# Fitting a minibinder to a DUF4280 protein

A tyrosine near the N terminus marks the binding site on the target, a DUF4280 domain-containing protein from Flavobacterium. Around it lie charged loops and a short, hydrophobic strand. The structures and binding effects described here are all computed, and none has been measured.

Target sequence: MAEYIRNGAKLKCSAGELETNLIVTNSKKVLIQNEAAANETDNTIIKNIPVFGPCKLQPNGSNFFPCNTKPATLQWQACKSDVNIGGTKAAIDTSFISCSVGGIIKPVDSGQK

Starting 71-residue minibinder: SSDYKINIDVPPIDGSEPSPDDRFEAIDRILKMVQKNIAEIPKGQINTVDMVVKSGKKYRVKYRVTDLDNG

Folding the sequences together gives this model.
Amino acid sequence: MAEYIRNGAKLKCSAGELETNLIVTNSKKVLIQNEAAANETDNTIIKNIPVFGPCKLQPNGSNFFPCNTKPATLQWQACKSDVNIGGTKAAIDTSFISCSVGGIIKPVDSGQK
Amino acid sequence: SSDYKINIDVPPIDGSEPSPDDRFEAIDRILKMVQKNIAEIPKGQINTVDMVVKSGKKYRVKYRVTDLDNG
């Protein structure tokens, strides 16, 4: 099962304590339920991918540093190769984001109601 | 290549929301059709496509294409 991801899709990081919501800024060229559909370029921490709270891969004594403490490179993987949104591959709910710190970020839902 | 925007909606049939699988298939077919045929698609109006998906259910999919370069 797959679904096209739109603005507001819920995300979870394997190393994070909190779920967060995708913010689509790449393009408003494709709307699903009147919200912008995501592509591979919606991959910038804070701008597109808000933090997941304390990161279990970044220990700080008995606690953890926040998700964005180290500079992280985020890269979408397994996007739809035959559908472009805004000139690059569309993200679907089976796509995931690899984080250079070591976490794997997965859509919990597509954002579609 | 024209710059354009598309808004897609898959309305319920008889009050039943489309399943995720049916919705995915409908949206996928519309996006591929629009990418291939953008010059021939009427702009600015709501277009409808009657489609039968793999589940056997019928949907009247609605979409609108607007030119971003033309006010």

The binder pairs its first strand with target residues K29 to Q33 and lays a helix across that tyrosine, target Y4. Every substitution is made in the binder. Each mutant is built from and compared with the baseline, the best design up to that point.

## The strand and the helix face

The I8Y/F24M mutant is likely to bind the target far less avidly than the starting design. Binder I8 makes backbone hydrogen bonds with target L31 and Q33, while binder F24 rests against target A2, E3, Y4 and K80. The mutant yields no reliable complex, so the damage cannot be traced to either position. The baseline stands.

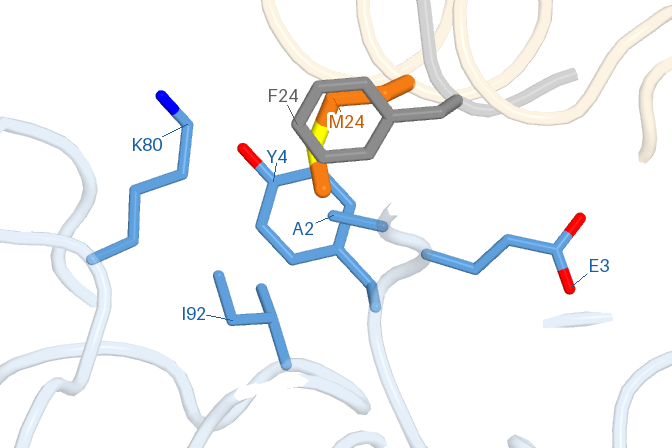
F24M beside target A2, E3, Y4, K80 and I92, with the old side chain gray, the new one orange and target residues blue. These views use one predicted model apiece and draw its polar contacts as dashes; the discussion ignores those that don't recur across predictions.

When introduced into this binder, V10A greatly improves predicted binding. Neither valine nor alanine keeps contact with the target from this loop position. Nearby, however, binder N7 gains a hydrogen bond to the backbone of target N34, and binder D9 gains one to target Q33, while the helix loses some hydrophobic contacts. The smaller side chain may let the end of the strand settle against the target. V10A enters the baseline.

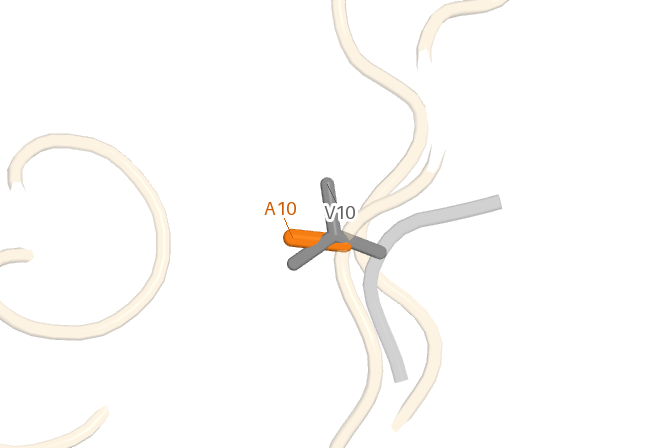
V10A, with no target residue near enough to be drawn.

For I27L with K32Q, the predicted consequence for complex formation is negligible. Leucine preserves binder I27's contact with target Y4. Glutamine gives up binder K32's salt bridge to target D82 but also removes a positive charge near target K80, and these effects may cancel. Neither substitution is kept.

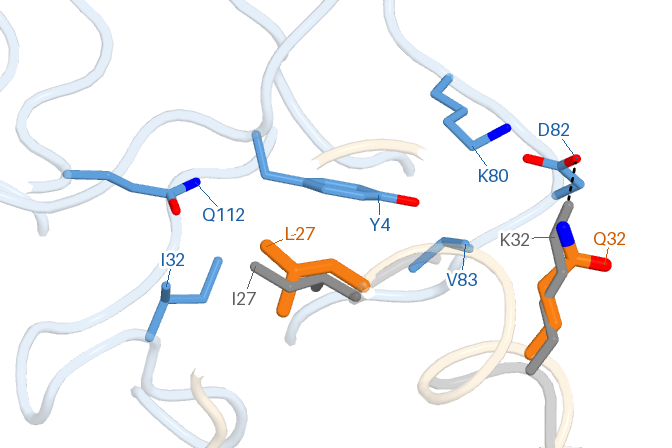
I27L and K32Q with target Y4, I32, K80, D82 and V83.

F24M is next modeled alone, and it appears to leave binding unaffected. Methionine reaches the same target residues as phenylalanine, so a flexible hydrophobic chain can apparently replace the ring. This casts suspicion on I8Y in the first mutant, although that mutant also lacked V10A. The baseline retains F24.

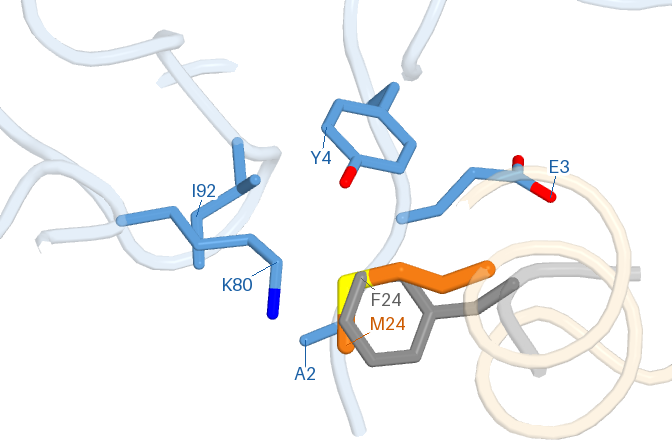
F24M against target A2, E3, Y4, K80 and I92.

## Around the target's N terminus

Set against the baseline, the D21N mutant is indistinguishable in predicted binding. Aspartate and asparagine are similar in shape and both lie against target M1, which suggests that this contact needs no negative charge. D21 stays.

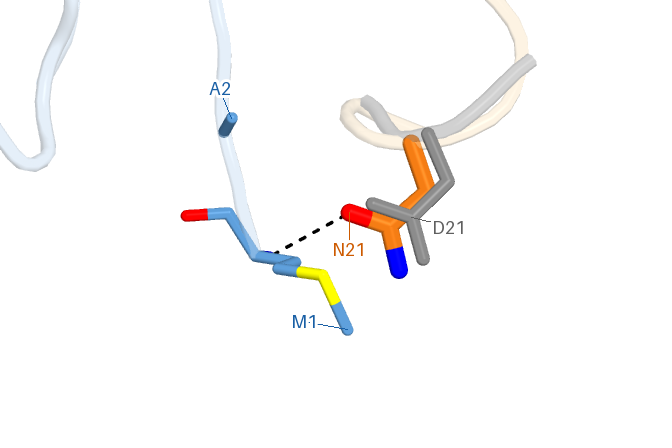
D21N next to target M1 and A2.

The D21M/R23L mutant is expected to bind much more weakly than the baseline. Binder R23 forms a salt bridge with target E3 and hydrogen bonds with target Q112 and the backbone of K113. A leucine side chain can supply none of these, and no dependable binding arrangement emerges. Losing the arginine is a plausible cause, though D21M may contribute. Both are discarded.

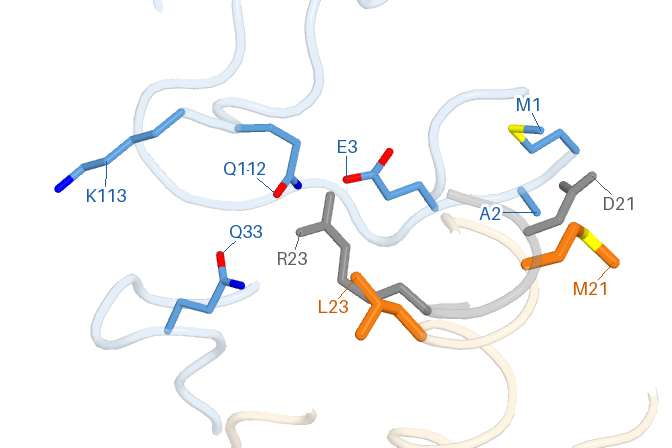
D21M and R23L near target M1, A2, E3, Q112 and K113.

Introducing K5R, R23N and L31Q together severely impairs predicted binding. Asparagine can form hydrogen bonds but lacks arginine's reach and charge. L31Q puts a polar group where binder L31 meets target Y4, and K5R alters the side chain lying along target K29 and L31. With no credible complex to inspect, their effects cannot be separated, and the baseline is unchanged.

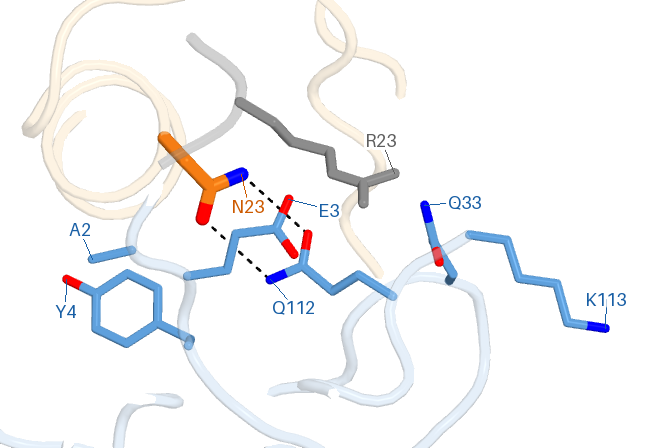
R23N with target E3, Y4, Q112 and K113.

## Along the target's strand

Q35E makes no appreciable difference to predicted complex formation. Binder Q35 donates a hydrogen bond to the backbone of target N84, whereas glutamate forms a salt bridge with target K29. Binder D3 loses its own bridge to that lysine, so the mutant seems merely to exchange one ion pair for another. It is not adopted.

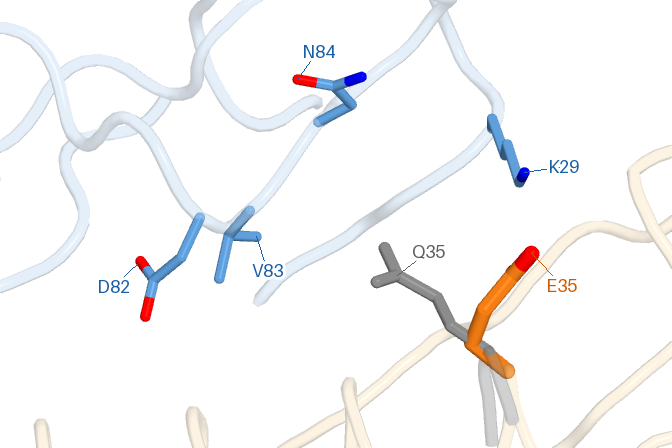
Q35E among target K29, D82, V83 and N84.

Modeling I27F indicates that it impairs binding. The ring keeps the contact with target Y4 and also reaches target I32, but binder I6 parts from target V30, and binder L31 shifts from target Y4 to V30. Since leucine is tolerated at position 27, the likely problem is a bulky ring displacing its neighbors. I27 remains.

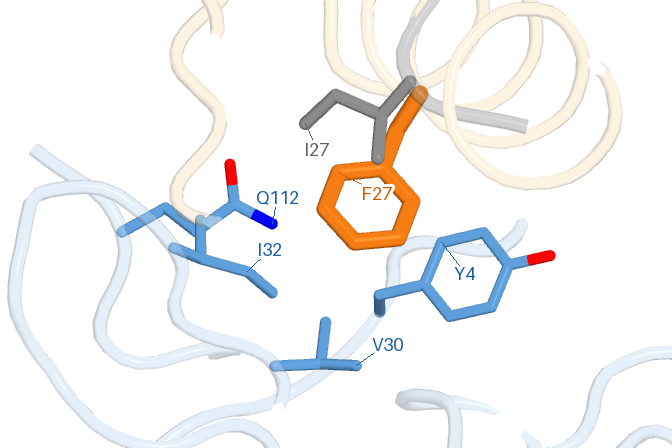
I27F beside target Y4, V30, I32 and Q112.

Compared with the baseline, the K5M/I38V mutant shows superior predicted binding. Binder K5 lies along target K29 and L31, while methionine here touches only K29. Removing a positive charge beside that lysine may help, but I38V, which makes no lasting target contact, could also be responsible. Both substitutions are carried forward.

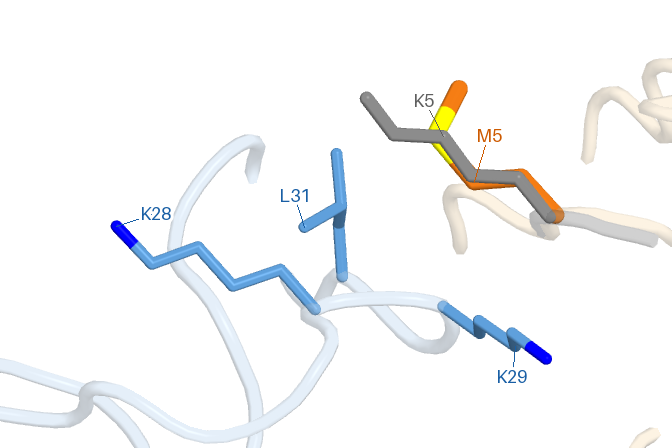
K5M alongside target K28, K29 and L31.

## Charged positions of the helix and strand

The R23Y/K32R mutant is likely to bind far less avidly than the baseline. K32R retains the positive charge that pairs with target D82, whereas tyrosine cannot reproduce binder R23's salt bridge to target E3. The complex is no longer modeled convincingly. R23Y is the more probable cause, though it is not isolated, and the pair is dropped.

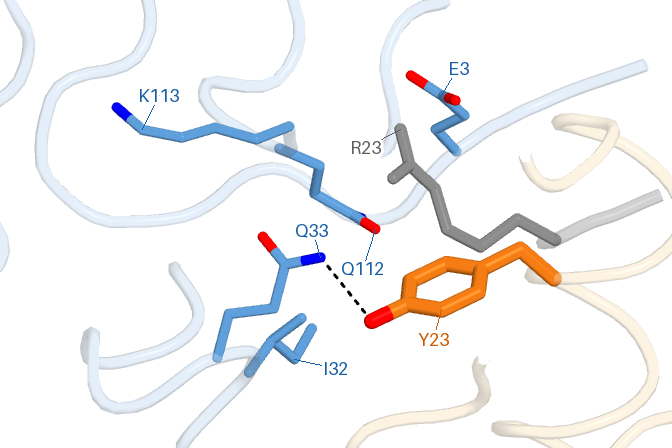
R23Y near target E3, I32, Q33, Q112 and K113.

Together, D3G, R23A and F24Y sharply reduce predicted binding. Glycine removes the acid that pairs with target K29, alanine strips away R23's polar contacts, and tyrosine adds a hydroxyl to the ring beside target Y4 and K80. The binder finds no well-defined position, and any of these changes could contribute. None is retained.

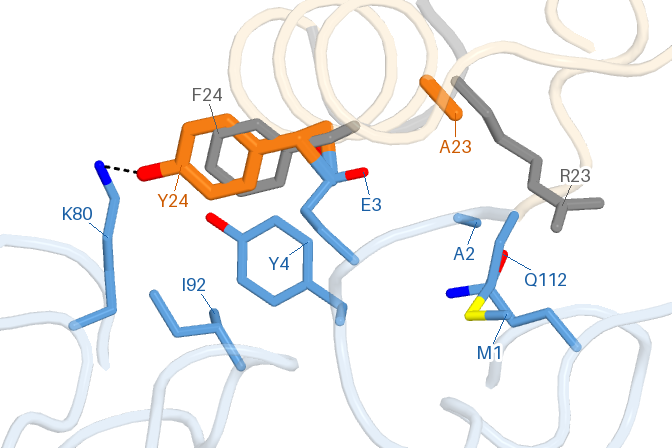
R23A and F24Y with target A2, E3, Y4, K80 and Q112.

For M5K with D21K, the predicted consequence is a loss of binding. The restored lysine at binder position 5 touches target K29 and L31, and the new one at 21 still meets target M1, so the contacts offer little explanation. Added positive charge near target K29 or the target's amino terminus may be unfavorable. The baseline keeps M5 and D21.

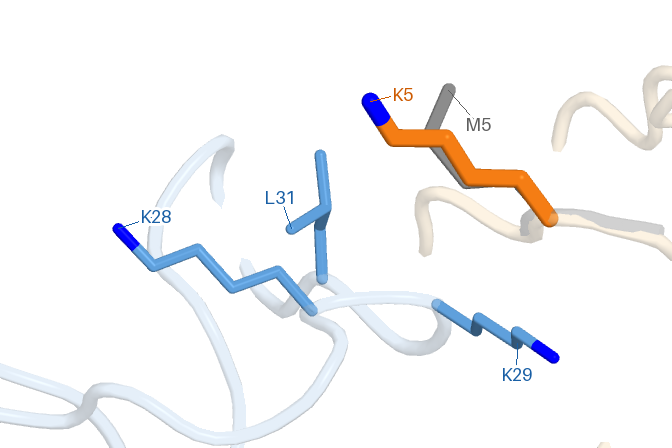
M5K alongside target K28, K29 and L31.

The combination of Y4W, R23Y and D28I appears in the model to weaken binding greatly. The binder's own Y4 only grazes target K29, but binder D28 hydrogen-bonds to target Y4 and forms a salt bridge with target K80. Isoleucine can do neither, and R23 is lost as well. No trustworthy complex remains to show which change matters most, and the mutant is set aside.

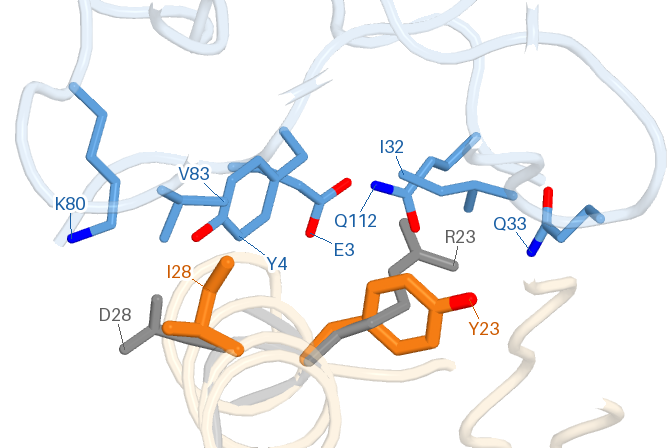
R23Y and D28I, laid onto the earlier design's pose, with target E3, Y4, K80 and Q112.

## The helix's later turns and neighboring contacts

Against the baseline, L31M gives inferior predicted binding. Binder L31 touches target Y4, and the longer methionine reaches target V30 and I85 as well. The added contacts do not explain the loss, though leucine's compact branched shape may fit better and cost less flexibility on binding. L31 stays.

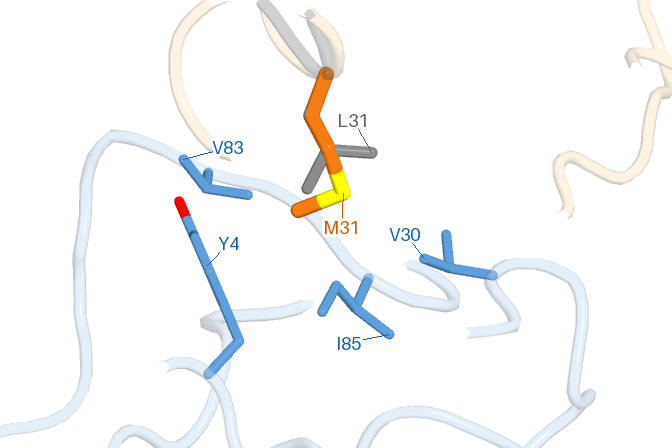
L31M among target Y4, V30, V83 and I85.

The Q35P/E40S/K58V mutant is expected to bind more avidly than the baseline. Binder Q35 only brushes target N84 at this stage, and none of the new side chains holds a target contact. Elsewhere, binder P20 and R23 settle against target E3 and binder I27 meets target I32, while binder I8 loses touch with it. The benefit is presumably indirect and cannot be credited to one substitution. All three join the baseline.

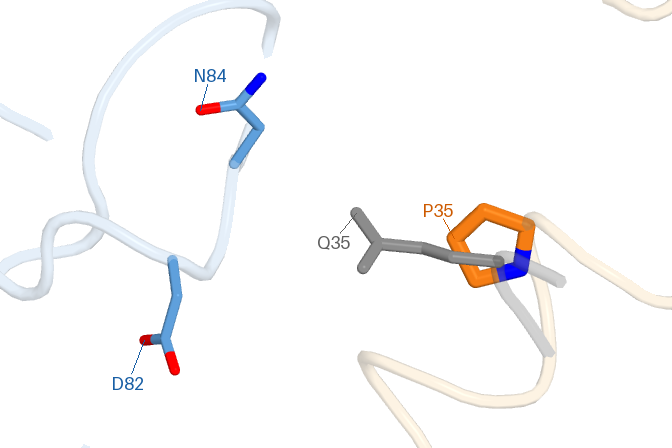
Q35P near target D82 and N84.

Introducing M5E with N70D has no clear effect on predicted binding. Glutamate keeps methionine's contact with target L31 but not with K29, and it forms no salt bridge. Binder position 70 stays clear of the target. Position 5 thus seems not to require a hydrophobic residue, and the baseline is unchanged.

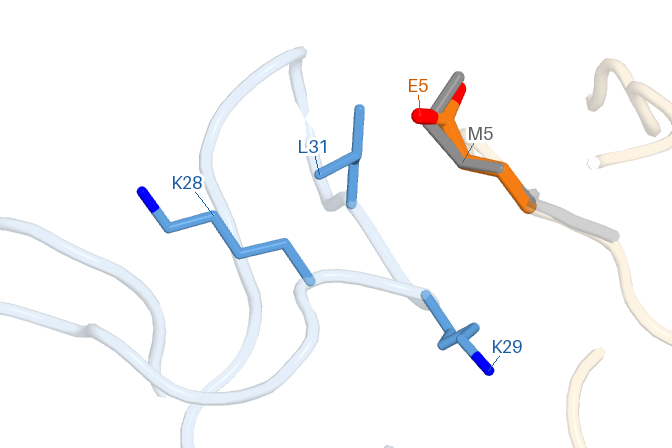
M5E beside target K28, K29 and L31.

The predicted consequence of I6W with F24Q is weaker complex formation. Tryptophan preserves binder I6's backbone hydrogen bonds to target K29 and L31 and its contact with target V30. Glutamine at 24 keeps target A2 and E3 but loses Y4 and K80, both of which methionine reaches. This points to a need for hydrophobic bulk at 24, although I6W may share the cost. Neither is kept.

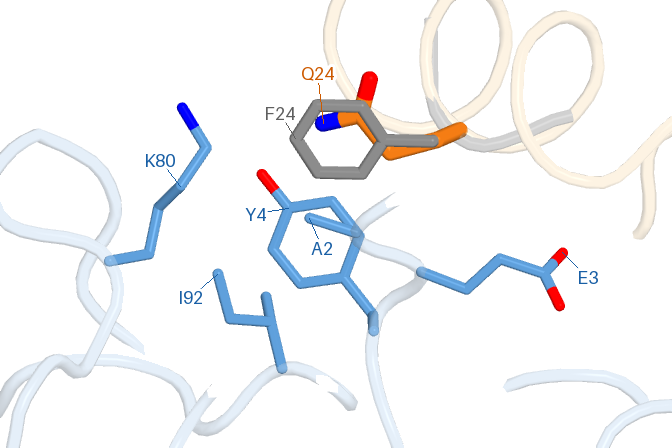
F24Q with target A2, E3, Y4, K80 and I92.

## What the target asks of a binder

The best design carries K5M, V10A, Q35P, I38V, E40S and K58V. Its interface is modeled with confidence, and its predicted binding is far better than that of the starting design.

Final sequence: SSDYMINIDAPPIDGSEPSPDDRFEAIDRILKMVPKNVASIPKGQINTVDMVVKSGKVYRVKYRVTDLDNG

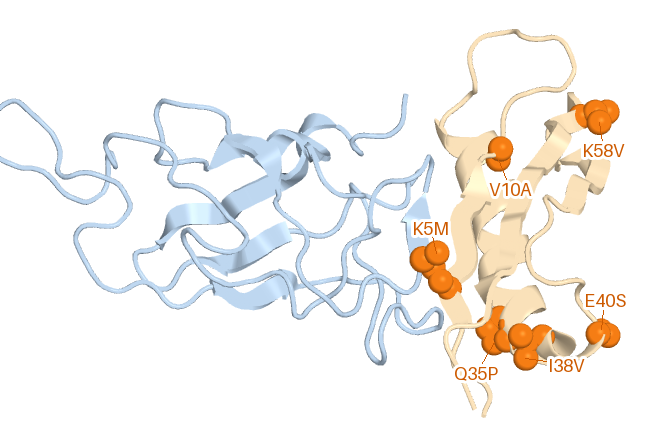
The final complex, with the target pale blue, the binder pale orange and side chains that differ from the start shown as orange spheres.

The predictions favor a binder strand whose positions 6 and 8 pair through the backbone with target K29, L31 and Q33, followed by polar N7 and D9 meeting target N34 and Q33. Alanine is preferred to valine at 10. At 5, methionine or glutamate serves, while a positive charge may be a liability.

On the helix, they favor hydrophobic side chains around target Y4: phenylalanine or methionine at 24, isoleucine or leucine at 27, and leucine at 31. Arginine at 23 links target E3, Q112 and K113, and every mutant lacking it fares much worse in prediction, though each carries other substitutions too. Aspartate at 28 suits target Y4 and K80, on similarly indirect evidence. The charges at binder positions 21 and 32 appear dispensable.

The changes to avoid are phenylalanine at 27, methionine at 31 and, less certainly, tyrosine at 8, lysine at 21 and glutamine at 24. Overall, the predictions favor keeping the central contacts intact and adjusting the residues around them.